Scientist: How does a binder grip a helical surface that is mostly greasy, with aromatic rings along the middle and positive charges at one end? That is the problem posed by this 2TM domain-containing protein from Actinomycetes.

The target, possibly one domain of the protein: MHKSEKAMRWGLRIHLFWYVIANAAQVVLWAILTSDHFFWPLWSILGWGIGLLIHFLAIRSKFRSLARS

The starting design, an 84-residue minibinder: SPKEDIALAAILVIRAAKKVAESMIEEIEAEKRAVEEEGEPGPEEEEEAEELEAALAQLYSALDFLDRFESLVIFILKLLEAED

The two are predicted to dock like this:
Amino acid sequence: MHKSEKAMRWGLRIHLFWYVIANAAQVVLWAILTSDHFFWPLWSILGWGIGLLIHFLAIRSKFRSLARS
Amino acid sequence: SPKEDIALAAILVIRAAKKVAESMIEEIEAEKRAVEEEGEPGPEEEEEAEELEAALAQLYSALDFLDRFESLVIFILKLLEAED
């Protein structure tokens, strides 16, 4: 695998891992402490989800640009 | 209670997540050793090593977060058990 591709994949893997553990932690806290309130982790899931999607698309776009050139 | 069950399940998931992070650390350390054992480190090898080091720093931060969160969930579980 290309070294630059490997480094970009680690960045995305780390971003995904943080996304999962940060949002899961919020869902757990909501469930055990505030389950009778609004599902406030929704905002984190959507906000981080958009950020993660943008990161994934940016990496995919770079791979397609490199492959075409 | 349902909340105690959720807390117990969360602790197990947190421990599994720590193992996943530890596995990624081992993978990065192996990649670092391969880069360092190349006899001619150039700008690309140095850049790769820096990015691997940054990823490693992020994983250690994630382990610290998971440890702290596990402690919090265990504390909450003990409070819930005391109400039973």

Colleague: All structures and binding outcomes here are computed, with no experiment behind them. I call the target's residues "target"; all others are the binder's.

Scientist: Do tyrosine in place of Glu27, phenylalanine in place of Gln58 and tryptophan in place of Ala62 improve affinity?

Colleague: No, predicted affinity is far poorer. Originally, Glu27 on helix 1 pairs with target Arg13, while on helix 2 Gln58 hydrogen-bonds to target Trp18 and Ala62 nestles against target Phe17 and Trp18. The mutant cannot be placed reliably, so crowding is only a guess.

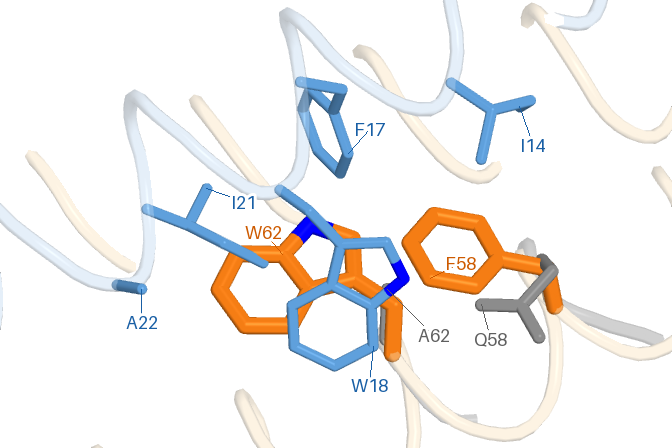
Tryptophan in place of Ala62 and phenylalanine in place of Gln58, overlaid on the earlier pose, with old side chains gray, new ones orange and target Ile14, Phe17 and Trp18 blue. Only one of the repeated predictions is pictured each time, with dashes for its possible hydrogen bonds; the discussion ignores those that don't recur across predictions.

Scientist: Is arginine in place of Ala21, with histidine in place of Leu66, a gain-of-binding mutant?

Colleague: No, it is predicted to lose binding heavily. Position 21 still meets target Phe17, and position 66 target Ile21, but polar groups probably suit these hydrophobic partners poorly.

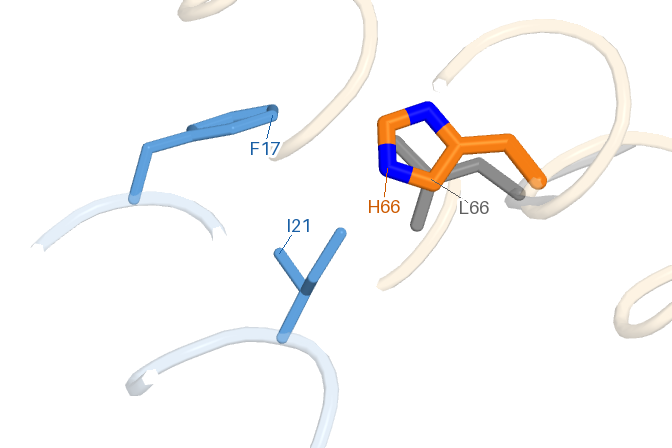
Histidine in place of Leu66, with target Phe17 and Ile21.

Scientist: Suppose we put methionine in place of Glu27 and glutamine in place of Glu38. Does binding drop?

Colleague: No, it is predicted to stay level. Met27 keeps the contact with target Trp10 but loses the salt bridge to target Arg13, and loop residue 38 loses its bridge to target Lys3. Neither pairing seems essential, and the working design stays unchanged.

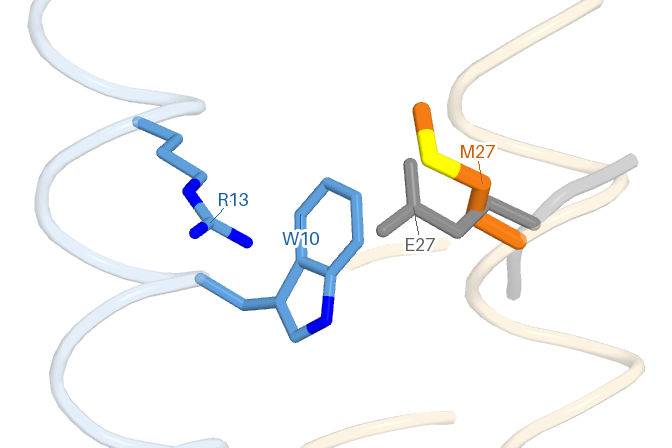
Methionine in place of Glu27, with target Trp10 and Arg13.

Scientist: Do leucine in place of Met24 and methionine in place of Ala62 give better affinity?

Colleague: No, modelled affinity is poorer. Leu24 retains target Trp10 and Phe17, while Met62 adds target Ile14 to alanine's partners. The contacts do not explain the loss.

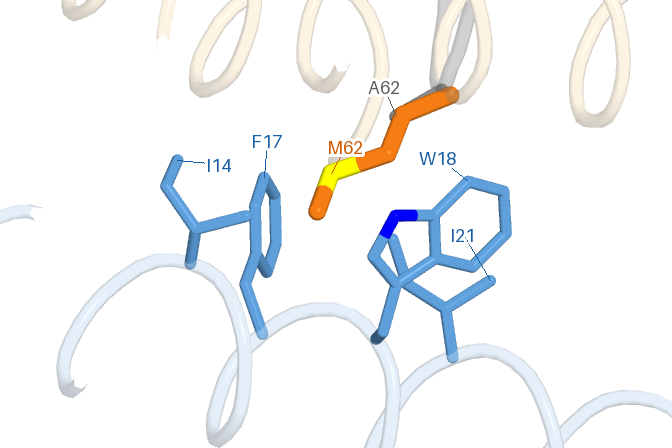
Methionine in place of Ala62, with target Ile14, Phe17 and Trp18.

Scientist: Is binding gained with methionine in place of Ala21, aspartate in place of Glu27 and methionine in place of Ile28?

Colleague: No, a large loss is predicted. The original helix 1 residues cover target Phe17, Arg13 and Trp10. With no trustworthy arrangement for the mutant, the cause stays open.

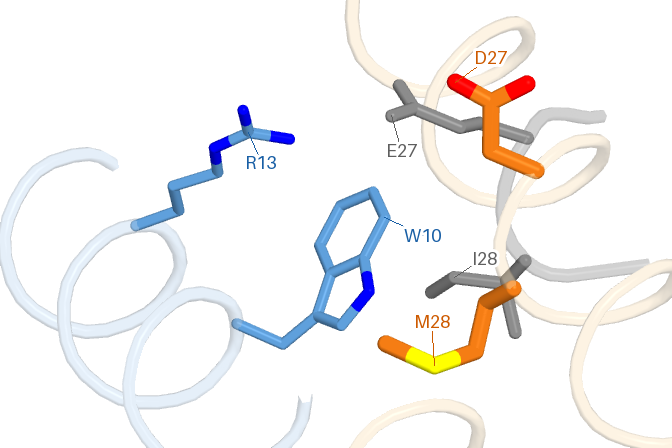
Aspartate in place of Glu27 and methionine in place of Ile28, with target Trp10 and Arg13.

Scientist: Would binding fall with leucine in place of Glu31, glutamate in place of Ser61 and tyrosine in place of Phe65?

Colleague: No, it is expected to hold steady. Leu31 still touches target Trp10, though without the hydrogen bond or the contact with target Lys6. Position 61 stays marginal, and Tyr65 preserves the ring's contacts with target Trp18, Ile21 and Ala25.

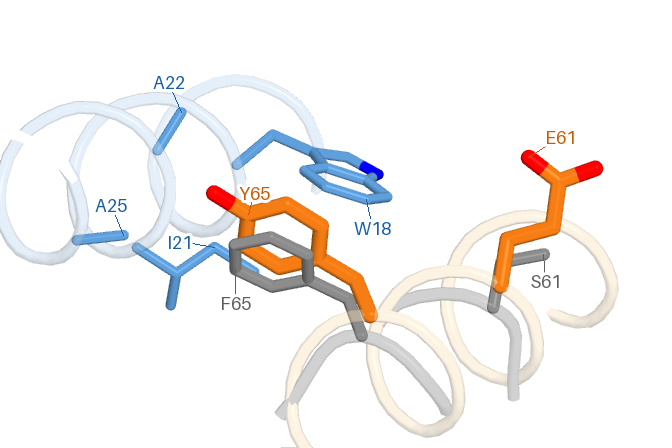
Tyrosine in place of Phe65 and glutamate in place of Ser61, with target Trp18, Ile21 and Ala25.

Scientist: Does affinity improve with valine in place of Ile28, aspartate in place of Glu31 and tyrosine in place of Leu52?

Colleague: Yes, predicted affinity is better, and this becomes the working design. Val28 stays against target Trp10. Asp31 keeps the hydrogen bond to that ring and adds a salt bridge to target Lys6. On helix 2, Tyr52 rests on target Ala7, whereas leucine only grazes target Trp10. These gains may outweigh Glu45's lost bridge to target Lys3, but no mutation can be credited alone.

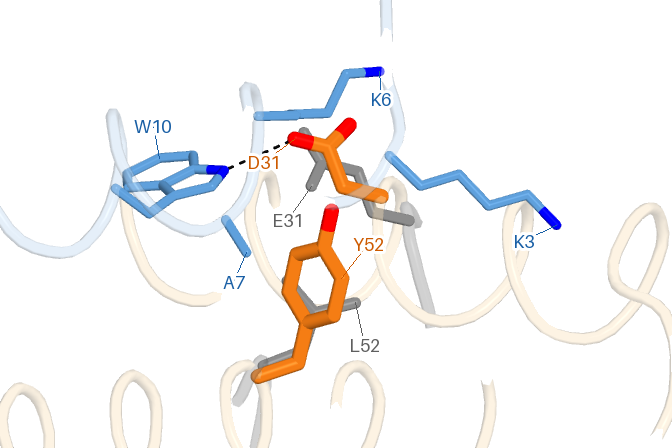
Aspartate in place of Glu31 and tyrosine in place of Leu52, with target Lys6, Ala7 and Trp10.

Scientist: Should aspartate in place of Ala55, with glycine in place of Ser61, count as a gain?

Colleague: No, computed binding weakens. Asp55 makes fuller contact with target Ile14, while Glu51 and Tyr52 leave target Ala7. A charge beside a hydrophobic side chain may be costly, and glycine may loosen helix 2.

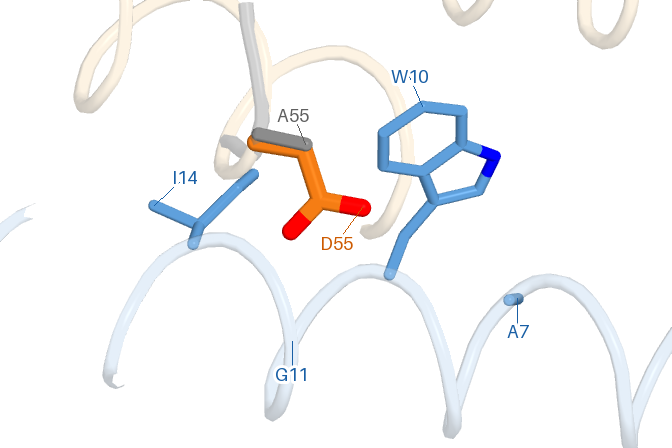
Aspartate in place of Ala55, with target Ala7, Trp10 and Ile14.

Scientist: Assume aspartate in place of Val28 and isoleucine in place of Phe69. Does binding drop?

Colleague: Yes, it is predicted to drop sharply, with no dependable bound structure. In the working design Val28 meets target Trp10, and Phe69 on helix 2 spans target Ala25, Val28 and Leu29. Either hydrophobic patch could be disrupted.

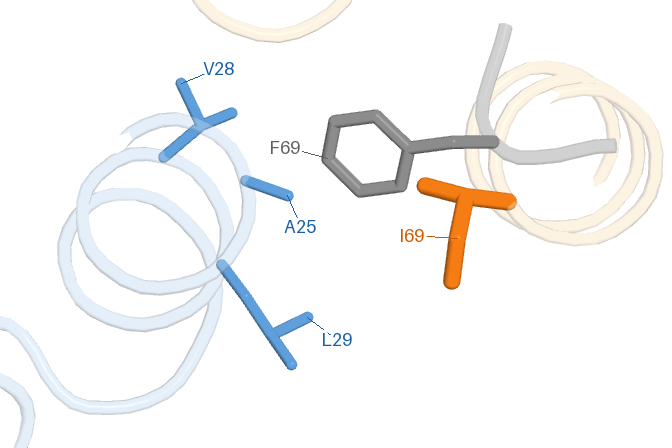
Isoleucine in place of Phe69, with target Ala25, Val28 and Leu29.

Scientist: Do glutamate in place of Ala16 and asparagine in place of Asp84 raise affinity?

Colleague: No, predicted affinity is about equal. These positions, in helix 1 and at the chain's end, make no lasting target contact before or after.

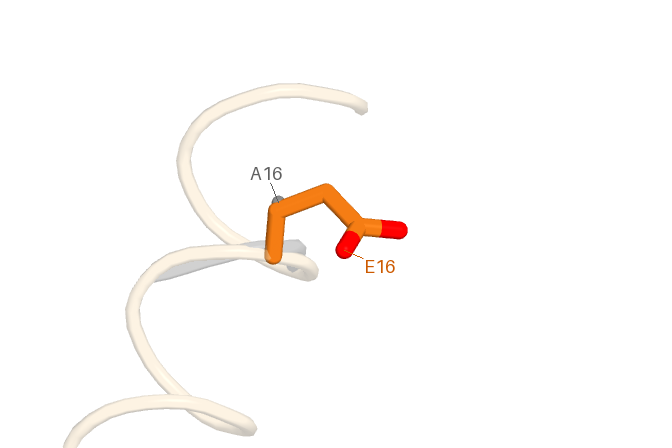
Glutamate in place of Ala16, with no target residue near enough to draw.

Scientist: Is there a gain from glutamine in place of Glu40, aspartate in place of Glu48 and aspartate in place of Phe69?

Colleague: No, a loss is predicted. Loop residue 40 is peripheral either way, and the shorter Asp48 only brushes target Lys3. Asp69 gives up nearly all the ring's contacts, and Ile76 leaves target Ile32 and Leu33, suggesting that charge suits this greasy stretch badly.

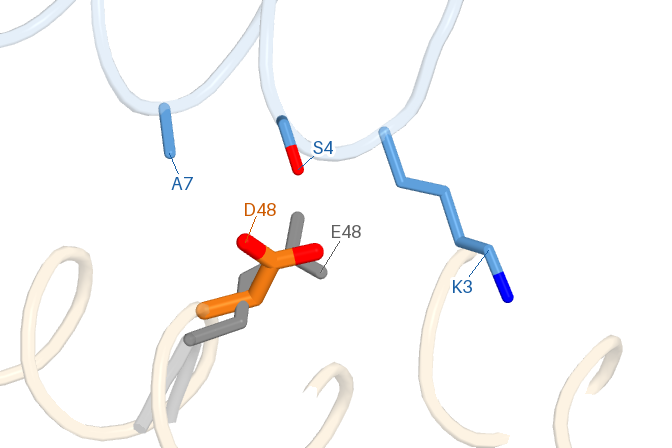
Aspartate in place of Glu48, with target Lys3, Ser4 and Ala7.

Scientist: Would leucine in place of Ala55 and proline in place of Phe69 lower binding?

Colleague: Yes, modelled binding falls steeply. Leu55 gains contact with target Trp10 and Ile14, but Pro69 loses target Val28 and Leu29 and scarcely reaches target Ala25. Proline may also distort helix 2, masking leucine's effect.

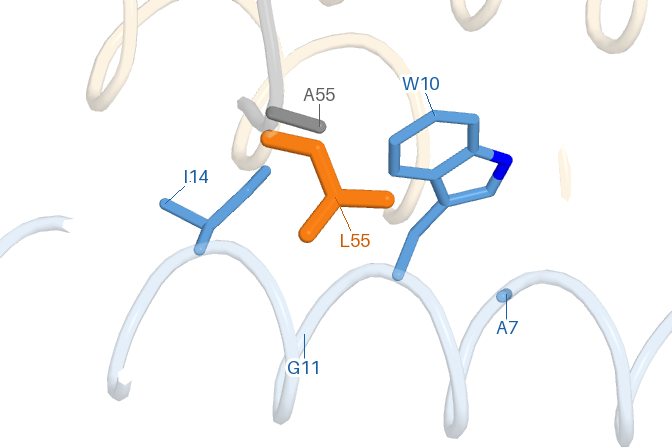
Leucine in place of Ala55, with target Ala7, Trp10 and Ile14.

Scientist: Does phenylalanine in place of each of Lys3, Glu48 and Gln58 give better affinity?

Colleague: No, predicted affinity is much poorer. Phe3 on helix 1 retains target Ile32. Phe48 stays beside target Lys3 but offers no complementary charge. Phe58 gains target Ile14, yet only a backbone hydrogen bond to target Trp18 remains. The lost polar side chains may matter.

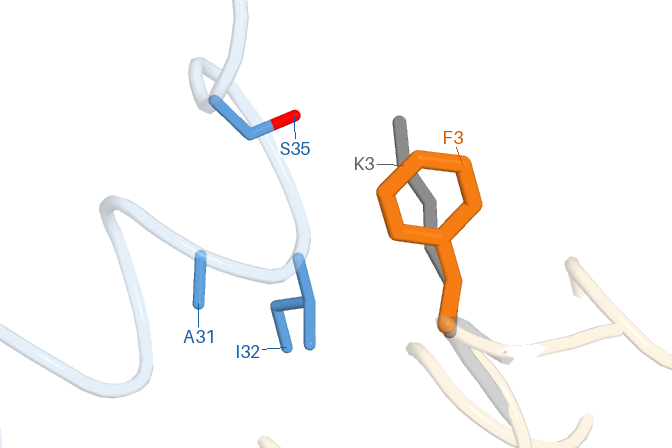
Phenylalanine in place of Lys3, with target Ala31, Ile32 and Ser35.

Scientist: Do leucine in place of Met24, isoleucine in place of Glu48 and asparagine in place of Leu59 make a gain-of-binding mutant?

Colleague: No, the computed loss is large. Met24 reaches target Trp10, Arg13, Ile14 and Phe17, whereas leucine keeps only the last. Asn59 nearly lets go of target Ile14. Although Ile48 adds target Ser4, thinner central packing probably dominates.

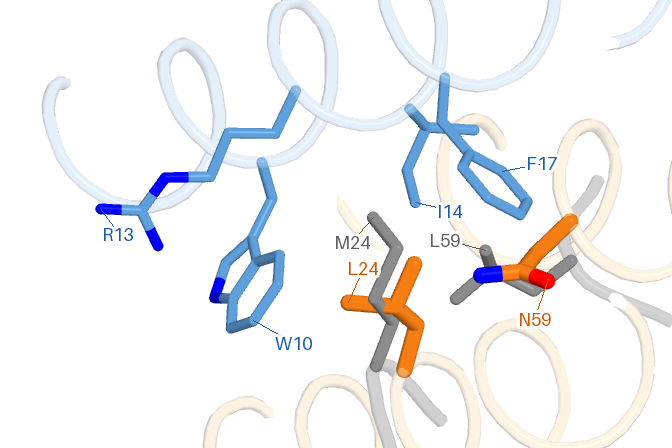
Leucine in place of Met24 and asparagine in place of Leu59, with target Trp10, Arg13, Ile14 and Phe17.

Scientist: Take phenylalanine in place of Ala17, glutamine in place of Gly39 and valine in place of Ser61. Does binding fall?

Colleague: No, it is predicted to stay level. Marginal contacts become fuller: Phe17 on helix 1 meets target Phe17, Val20 and Ile21, loop residue Gln39 meets target Lys3, and Val61 meets target Trp18. More contact does not guarantee a better prediction.

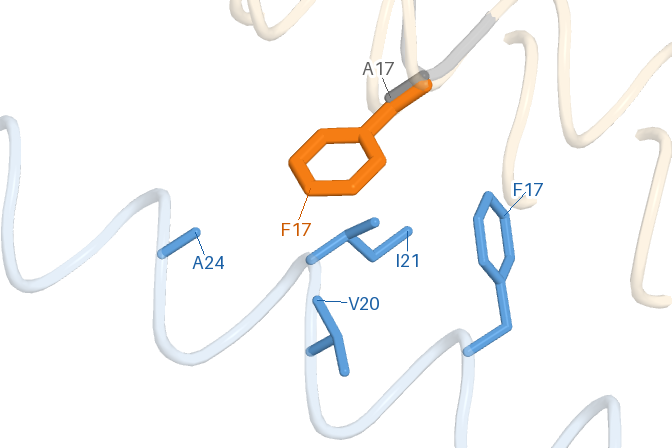
Phenylalanine in place of Ala17, with target Phe17, Val20 and Ile21.

Scientist: Is affinity better with arginine in place of Ser23, alanine in place of Glu45 and histidine in place of Phe69?

Colleague: No, expected affinity is about equal. Positions 23 and 45 remain without stable partners. His69 keeps only target Ala25, but Phe65 picks up target Ala22 and Leu72 picks up target Leu29, perhaps compensating.

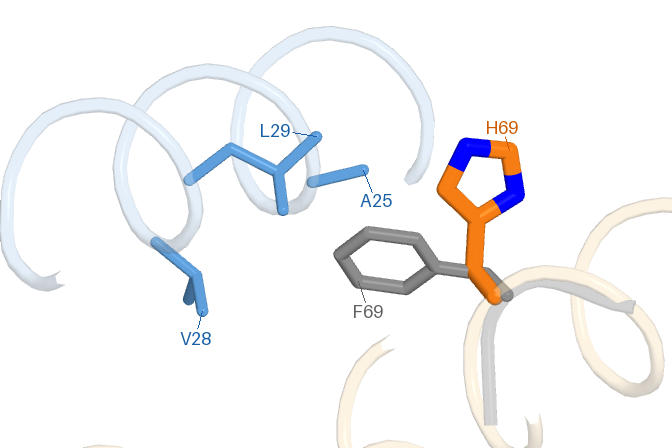
Histidine in place of Phe69, with target Ala25, Val28 and Leu29.

Scientist: Should isoleucine in place of Ala49, with asparagine in place of Ala55, count as a gain?

Colleague: Yes, it is predicted to gain binding, and both mutations are kept. Position 49 on helix 2 has no consistent target contact either way. Where alanine just skims target Ile14, Asn55 lies against target Trp10 and Ile14 and hydrogen-bonds to the backbone of target Ala7. A neutral amide can donate that bond, unlike charged aspartate, which may explain the gain, though Ile49 could contribute indirectly.

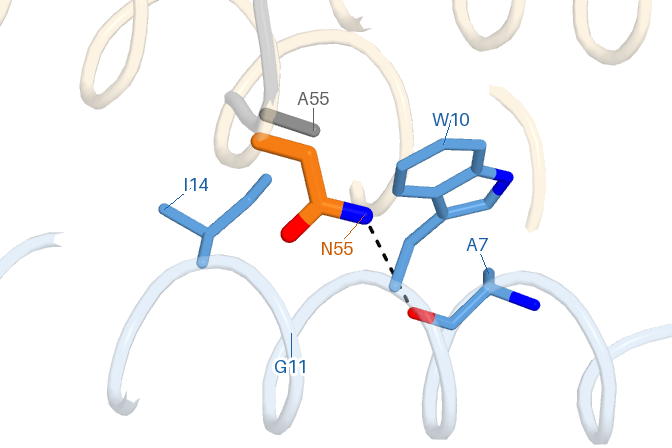
Asparagine in place of Ala55, with target Ala7, Trp10 and Ile14.

Scientist: Which design comes out best overall?

Colleague: The one carrying Val28, Asp31, Ile49, Tyr52 and Asn55. Its predicted binding is far better than the starting design's, and its interface is modelled with confidence.

Its sequence: SPKEDIALAAILVIRAAKKVAESMIEEVEADKRAVEEEGEPGPEEEEEIEEYEANLAQLYSALDFLDRFESLVIFILKLLEAED

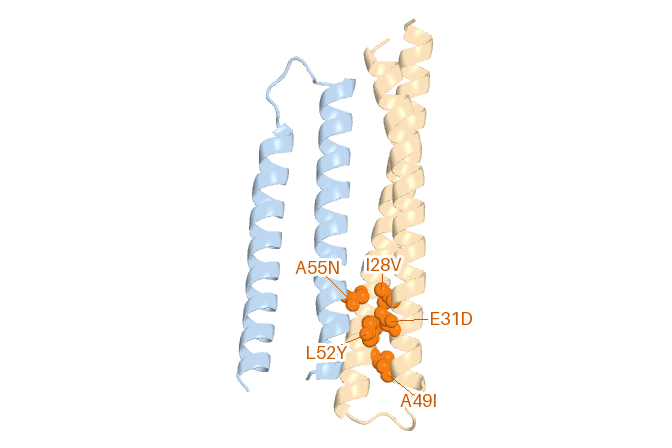
The whole final complex, with the target pale blue, the binder pale orange and side chains that differ from the start as orange spheres.

Scientist: So what does this target want from a binder?

Colleague: The predictions favor a long hydrophobic face: flexible Met24 across target Trp10, Ile14 and Phe17, small Ala21 and Ala62 beside the target's rings, and aliphatic Val28, Leu59 and Leu66. Rings at 65 and 69 continue that face, with Ile6 and Ile76 around target Ile32.

They also favor polar groups with specific partners: Asp31 with target Lys6 and Trp10, Asn55 with the backbone of target Ala7, where Tyr52 also rests, and Gln58 with target Trp18. They argue against charge at 21, 28, 55 or 69, bulk at 62, shortening Met24, and proline or glycine within helix 2. Because the mutations come in groups, each of these preferences remains an inference.